User: The target is a type II toxin-antitoxin system VapC family toxin from Gaiella sp.

Target sequence: MIVVDTHAFLWWRDENRRLSRRAARAIETAGRVVLPTVCCYELATLERRRRIRLDRGVNAWIRAALAVQGVEPYPLTTEIAIEAGRIPDSFPGDPVDRIVYATAAVLRSKLVTCDQRITDHDPGRVIW

Starting antibody Fv, heavy (HC) and light (LC) chains each numbered sequentially: VH: DVQLQESGPSLVKPSQTLSLTCSVTGDSIFLYAWSWIRKFPGNRLEYMGYVIRGGYTYYNPSLKSRISITRDTSKNQYYLDLNSVTTEDTATYYCANYFRTYWGQGTLVTVSA VL: DIVLTQSPATLSVTPGNSVSLSCRASQSVDKYLHWYQQKSHESPRLLIKYTDELASGIPSRFRGRGRGTRFRLSINSVETEDFGMYFCQQTNNEPRTFGGGTKLEIK

Backbone model:
Amino acid sequence: MIVVDTHAFLWWRDENRRLSRRAARAIETAGRVVLPTVCCYELATLERRRRIRLDRGVNAWIRAALAVQGVEPYPLTTEIAIEAGRIPDSFPGDPVDRIVYATAAVLRSKLVTCDQRITDHDPGRVIW
Amino acid sequence: DVQLQESGPSLVKPSQTLSLTCSVTGDSIFLYAWSWIRKFPGNRLEYMGYVIRGGYTYYNPSLKSRISITRDTSKNQYYLDLNSVTTEDTATYYCANYFRTYWGQGTLVTVSA
Amino acid sequence: DIVLTQSPATLSVTPGNSVSLSCRASQSVDKYLHWYQQKSHESPRLLIKYTDELASGIPSRFRGRGRGTRFRLSINSVETEDFGMYFCQQTNNEPRTFGGGTKLEIK
């Protein structure tokens, strides 16, 4: 299985060439794609602020994306919330980035992200 | 100039698996989502499902236990398998991209003893 | 599943006249409704996307309007090449569904 951040998920679903070949290959071989549910909050925020364009409303788009076999949402559990809060202040990400990273860490999974700051924090976990 | 072409048998017996190939030219299937749609006698259209990059699939729940959509990027082809067919599966089968801007010509498949 | 009901089932028109085709959804599909043309022995062709956006290469005599549950496709000054079947499709809900079609034929 593999955990994806918001933009990796969007670019994967939206046929966007910004998704690297390594990221695409990692998703292809994982058999199971995990989307932290906090990424749904981020998608809705990006659409409301007109930072992204979707082929339908964000609710309908997320429902369709999660209807794909092997694509699963993963909730913000108590354990993940605690782990996200324990990440040192040296971590450059915002609360969403912390939760996404903590989800991958708790699940002992690789994380697909192009964020160099997350890569610099934990290069062994990141695929891009 | 993307082109899609369906190929496969025109006659399938009940209880068998209907297997079709869509050959795509003019672009690579690697990055894109590709779908199957069928048209029954009487002009009723049904969206069957799609495959996206990475080989992940969506299937219409009405077909979920019987349908499989796969791809082979090295051949630039994707495939439909429909198991346990009945005469009610007689239809013209189309391949199309996810956004339905490109369609194949369609292939009539008759399910008959 | 969202049911799309198209009316009329058949519409006869003399070339040069204008027509309007109806599509009604069983529940709201917002603006995520599309129109296709299918001529005899051809595959479907996308005409209108997202209620009112012309697809690439489609003549401006085609227009779409509507929202929610009620949609129309208009053809101003019908040409002989316009005769055939017209289908609406919604993409708001999975599974995506099509209407039963309207046949546009010469009067």

Advisor: All structures here are computed, so every effect on binding is a prediction, not a measurement.

User: How does HC L31F + HC R53F fare? L31 grazes target E15 and R17. R53 lies against target W12 and L19, and hydrogen-bonds with W12 and the N16 backbone.

Advisor: This candidate ranks far worse than the starting design and cannot be placed reliably on the target. Either mutation could be responsible.

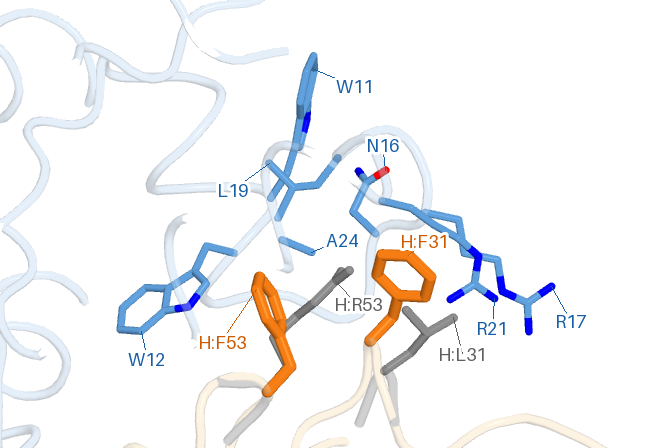
HC L31F + HC R53F near target W12, N16 and R17, with old side chains gray, new ones orange and target residues blue. Dashes in these pictures mark polar contacts in a single prediction; the text counts only contacts that most of the models share.

User: And HC R53F alone, at that same W12, N16 and L19 patch?

Advisor: It also ranks far worse, with no dependable pose. Phenylalanine is hydrophobic enough for W12 and L19, but probably cannot replace arginine's hydrogen bond to the N16 backbone.

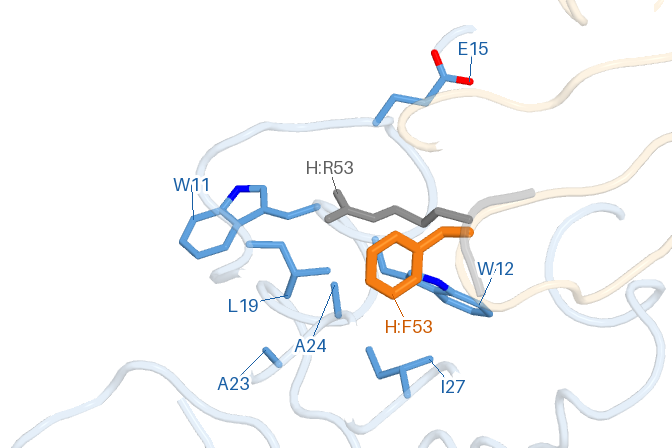
HC R53F overlaid on the earlier pose, near target W12 and L19.

User: What about LC Y32D + LC N92L? Y32 covers target D55, R56 and G57 and hydrogen-bonds to the G57 backbone. N92 only brushes target R56 and A60.

Advisor: Predicted binding is much weaker, and the placement is uncertain. Aspartate gives up the ring and brings negative charge near D55, a plausible cost, though N92L may contribute.

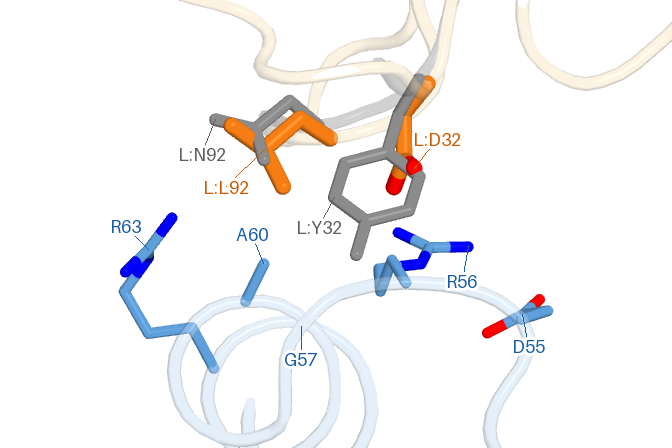
LC Y32D + LC N92L overlaid on the earlier pose, near target D55, R56 and G57.

User: Next is HC Y56V. This CDR-H2 tyrosine nestles among target W12, I27, G31, V33 and G70, hydrogen-bonding to the I27 and G31 backbones.

Advisor: The candidate ranks far worse and finds no convincing pose. Valine is probably too short to fill this largely hydrophobic site, and it has no hydroxyl for the backbone.

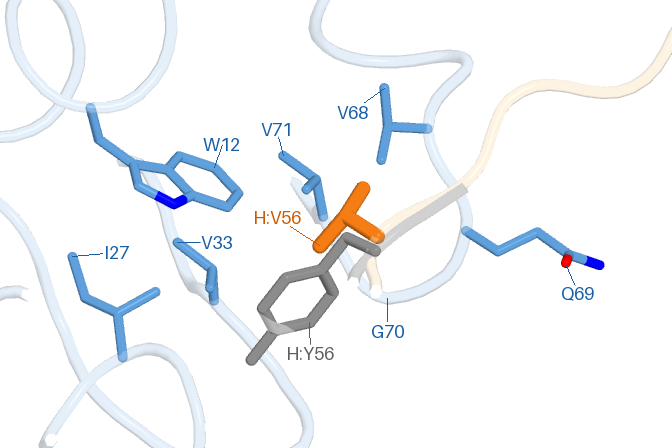
HC Y56V overlaid on the earlier pose, near target W12, I27 and V33.

User: HC Y59 rests against target Q69, and LC R96 sits near target R56, positive beside positive. What does HC Y59V + LC R96Y do?

Advisor: The pair is predicted to bind far more weakly, with no trustworthy pose. Any relief of charge repulsion seems outweighed, but the two effects cannot be separated.

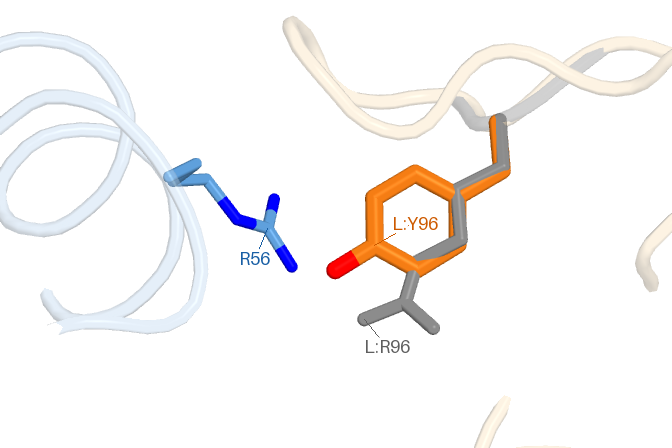
LC R96Y overlaid on the earlier pose, near target R56.

User: How about HC L31K + LC E94W? L31 skims target E15 and R17, while E94 forms a salt bridge with target R56 and touches A64.

Advisor: It ranks far worse, and its position is unresolved. Tryptophan cannot keep the salt bridge, a likely cost, although lysine near R17 could also hurt.

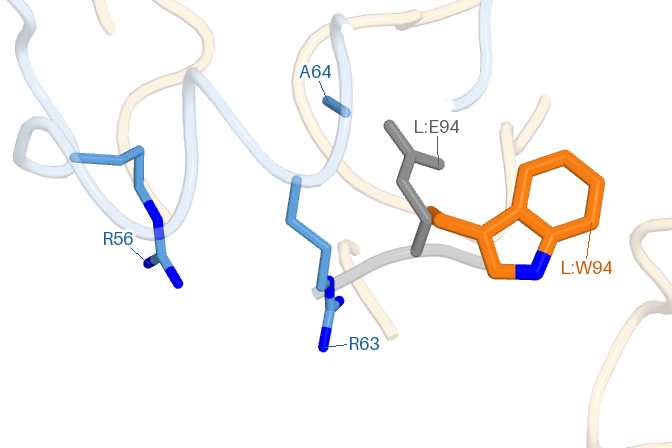
LC E94W near target R56, R63 and A64.

User: What of LC N92R, where asparagine makes only glancing contact with target R56 and A60?

Advisor: Much weaker binding is predicted, without a reliable pose. The slight original contact doesn't explain that, but a long cation may be unwelcome between target R56 and R63.

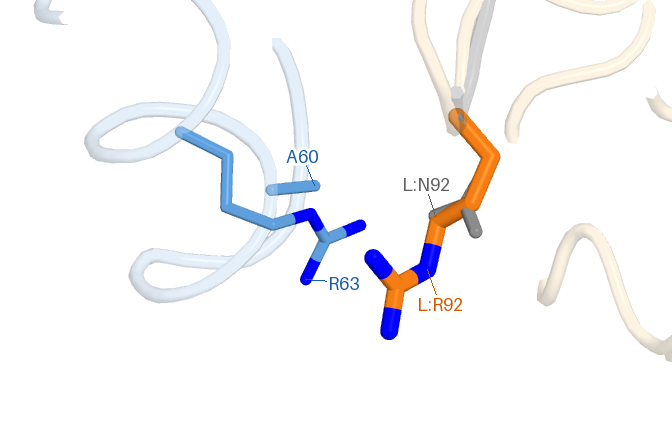
LC N92R overlaid on the earlier pose, near target A60 and R63.

User: In CDR-H1, HC Y32 leans on target E15 and hydrogen-bonds to R17. How does HC Y32K compare?

Advisor: It ranks better and becomes the running best. K32 still touches E15, though the R17 bond is gone and HC R53 loses its N16 and L19 contacts. Positive charge near acidic E15 may explain the gain, but no salt bridge appears.

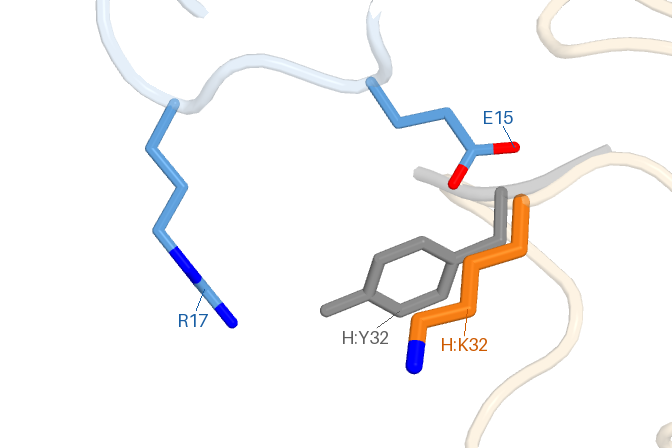
HC Y32K near target E15 and R17.

User: From there, what about HC K32Y + LC R96W, changing the lysine against target E15 and the arginine near target R56?

Advisor: This ranks far worse than the running best, with no settled pose. K32Y merely restores the starting residue, which did allow a pose, so R96W probably accounts for that loss.

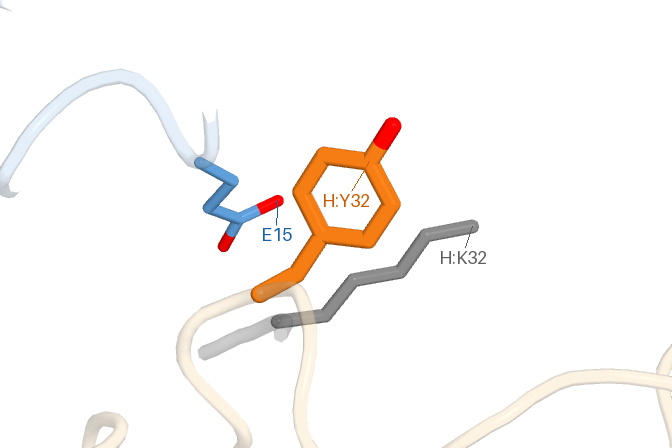
HC K32Y overlaid on the earlier pose, near target E15.

User: With K32 present, HC R53 keeps only its contact and backbone hydrogen bond with target W12. How does HC R53F do now?

Advisor: Again it is predicted to bind far more weakly, and its placement is unclear. The N16 bond was already absent, so that cannot be the whole explanation. Arginine's charge or flexibility may matter too.

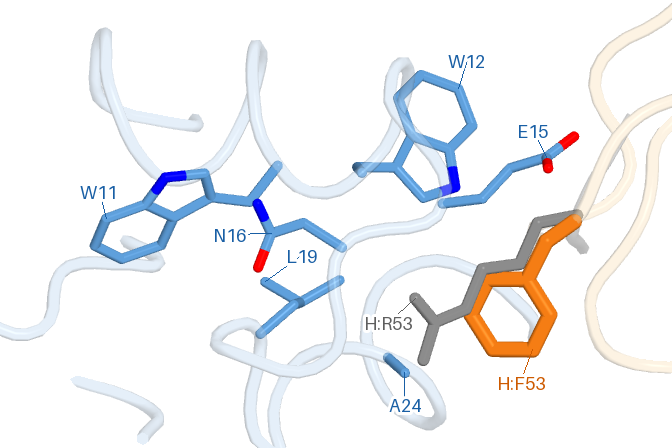
HC R53F overlaid on the earlier pose, near target W12, E15 and N16.

User: And HC L31F by itself, where leucine just reaches target E15 and R17?

Advisor: The candidate ranks far worse and lacks a dependable pose. Such light contacts offer little explanation, though a rigid ring may fit poorly beside the R17 loop.

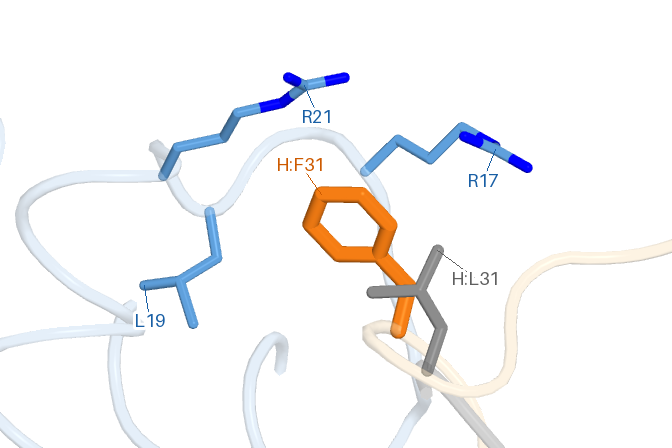
HC L31F near target R17, L19 and R21.

User: HC Y98, in CDR-H3, hydrogen-bonds to target R56. What happens with HC Y98Q?

Advisor: Predicted binding is far weaker, with no clear pose. Glutamine can form hydrogen bonds too, so tyrosine's reach and aromatic bulk probably count.

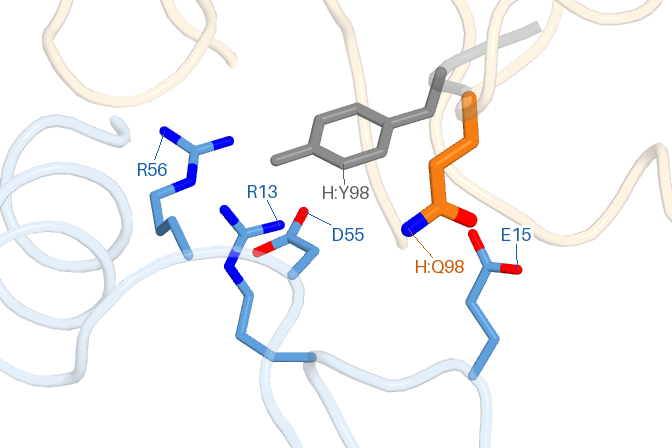
HC Y98Q overlaid on the earlier pose, near target D55 and R56.

User: How about HC F30R + LC Y50K? F30 grazes target E28, and Y50 sits against target D55.

Advisor: Together they rank better, giving a new running best that also keeps HC K32. K50 stays against D55, while R30 makes no lasting target contact. Lysine beside an aspartate is a plausible benefit, but neither mutation is tested alone.

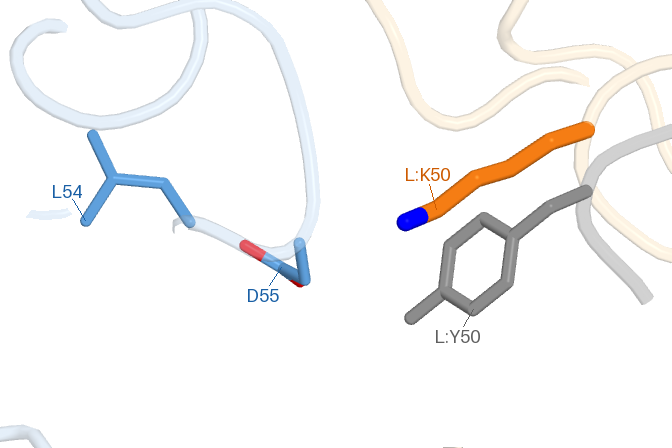
LC Y50K near target L54 and D55.

User: LC R96 still faces the like charge of target R56. What does LC R96E do?

Advisor: It ranks far worse than the running best. E96 does form a salt bridge with R56, so the contacts don't explain the result. Every candidate replacing R96 so far fares badly, which suggests it may support the antibody's own loops.

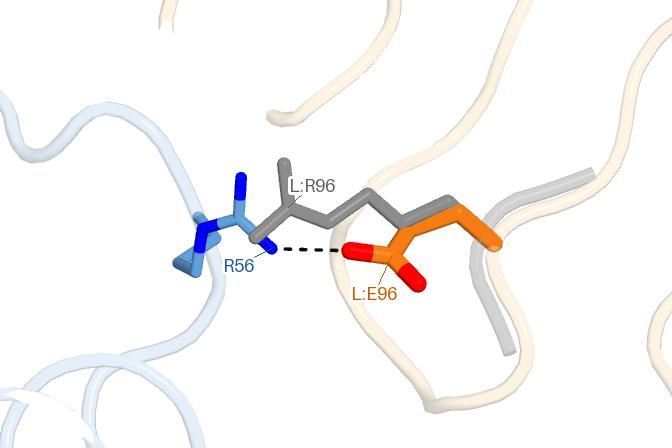
LC R96E near target R56, with the old binder overlaid on the new pose.

User: What about HC R53F + HC Y59W? In the running best, R53 again contacts target N16 and L19 as well as W12, and Y59 touches target Q69.

Advisor: This candidate is predicted to bind much more weakly and cannot be positioned with confidence. R53F is damaging by itself, so this says little about Y59W.

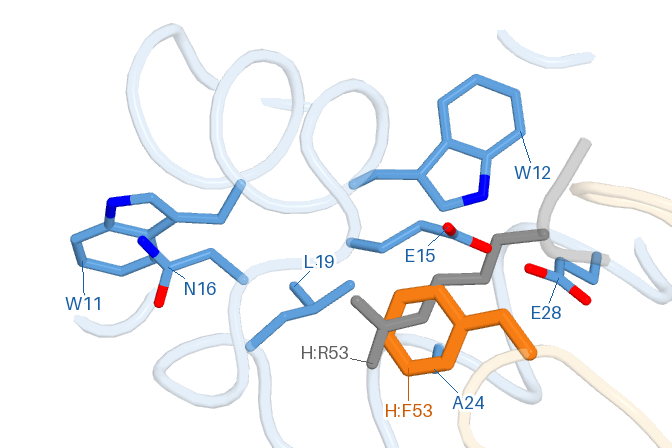
HC R53F near target W12, N16 and L19.

User: Then HC Y59W alone, replacing the tyrosine against target Q69?

Advisor: It ranks far worse. W59 holds no steady target contact, and hydrogen bonds disappear elsewhere, from HC R53 to target W12 and from LC Y32 to target G57. The larger ring may shift how the whole antibody sits.

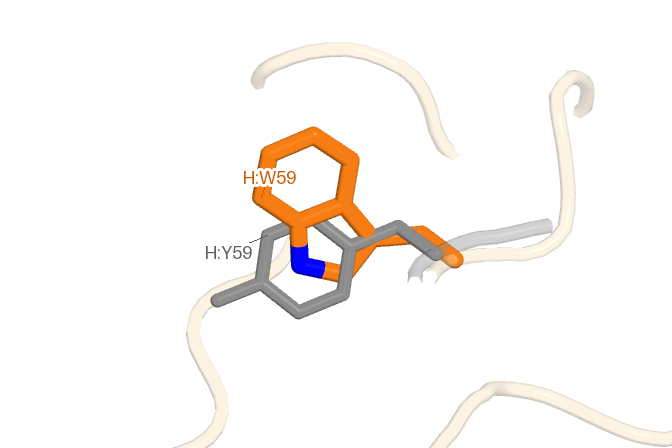
HC Y59W, with the old binder overlaid on the new pose and no target residue close enough to draw.

User: Which design is best overall, and what does this target want?

Advisor: The best carries HC F30R + HC Y32K + LC Y50K. It ranks far better than the start, and its predicted interface is moderately confident.

Final sequences: VH: DVQLQESGPSLVKPSQTLSLTCSVTGDSIRLKAWSWIRKFPGNRLEYMGYVIRGGYTYYNPSLKSRISITRDTSKNQYYLDLNSVTTEDTATYYCANYFRTYWGQGTLVTVSA VL: DIVLTQSPATLSVTPGNSVSLSCRASQSVDKYLHWYQQKSHESPRLLIKKTDELASGIPSRFRGRGRGTRFRLSINSVETEDFGMYFCQQTNNEPRTFGGGTKLEIK

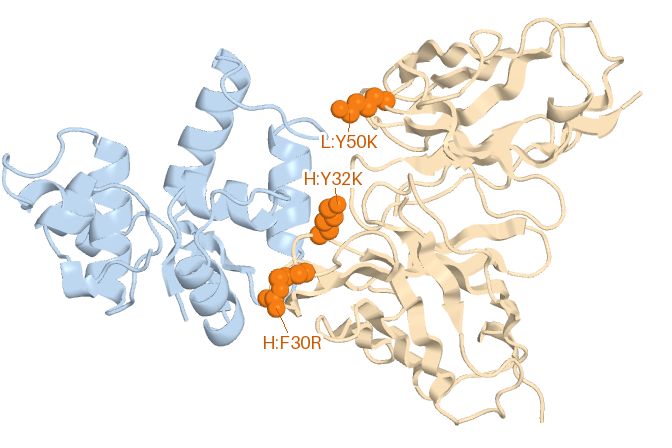
The final complex, with the target pale blue, the binder pale orange and the changed side chains as orange spheres.

The predictions favor keeping two main contact regions. In CDR-H2, HC Y56 supplies a ring and hydroxyl for the site around target W12, I27 and G31, HC R53 an arginine for W12, N16 and L19, and HC Y59 a tyrosine for Q69. Around target R56, the preferred residues are tyrosines at HC 98 and LC 32, glutamate at LC 94 and, despite its charge, arginine at LC 96. The evidence for LC Y32 and LC E94 comes only from paired mutations.

The gains come with lysines beside acidic target residues, HC K32 at E15 and LC K50 at D55, although K50 shares its result with HC R30. The predictions argue against shrinking HC Y56 or HC Y98, putting larger or new rings at HC 31, 53 or 59, placing arginine at LC 92, or reversing the charge at LC 96 just to gain a salt bridge.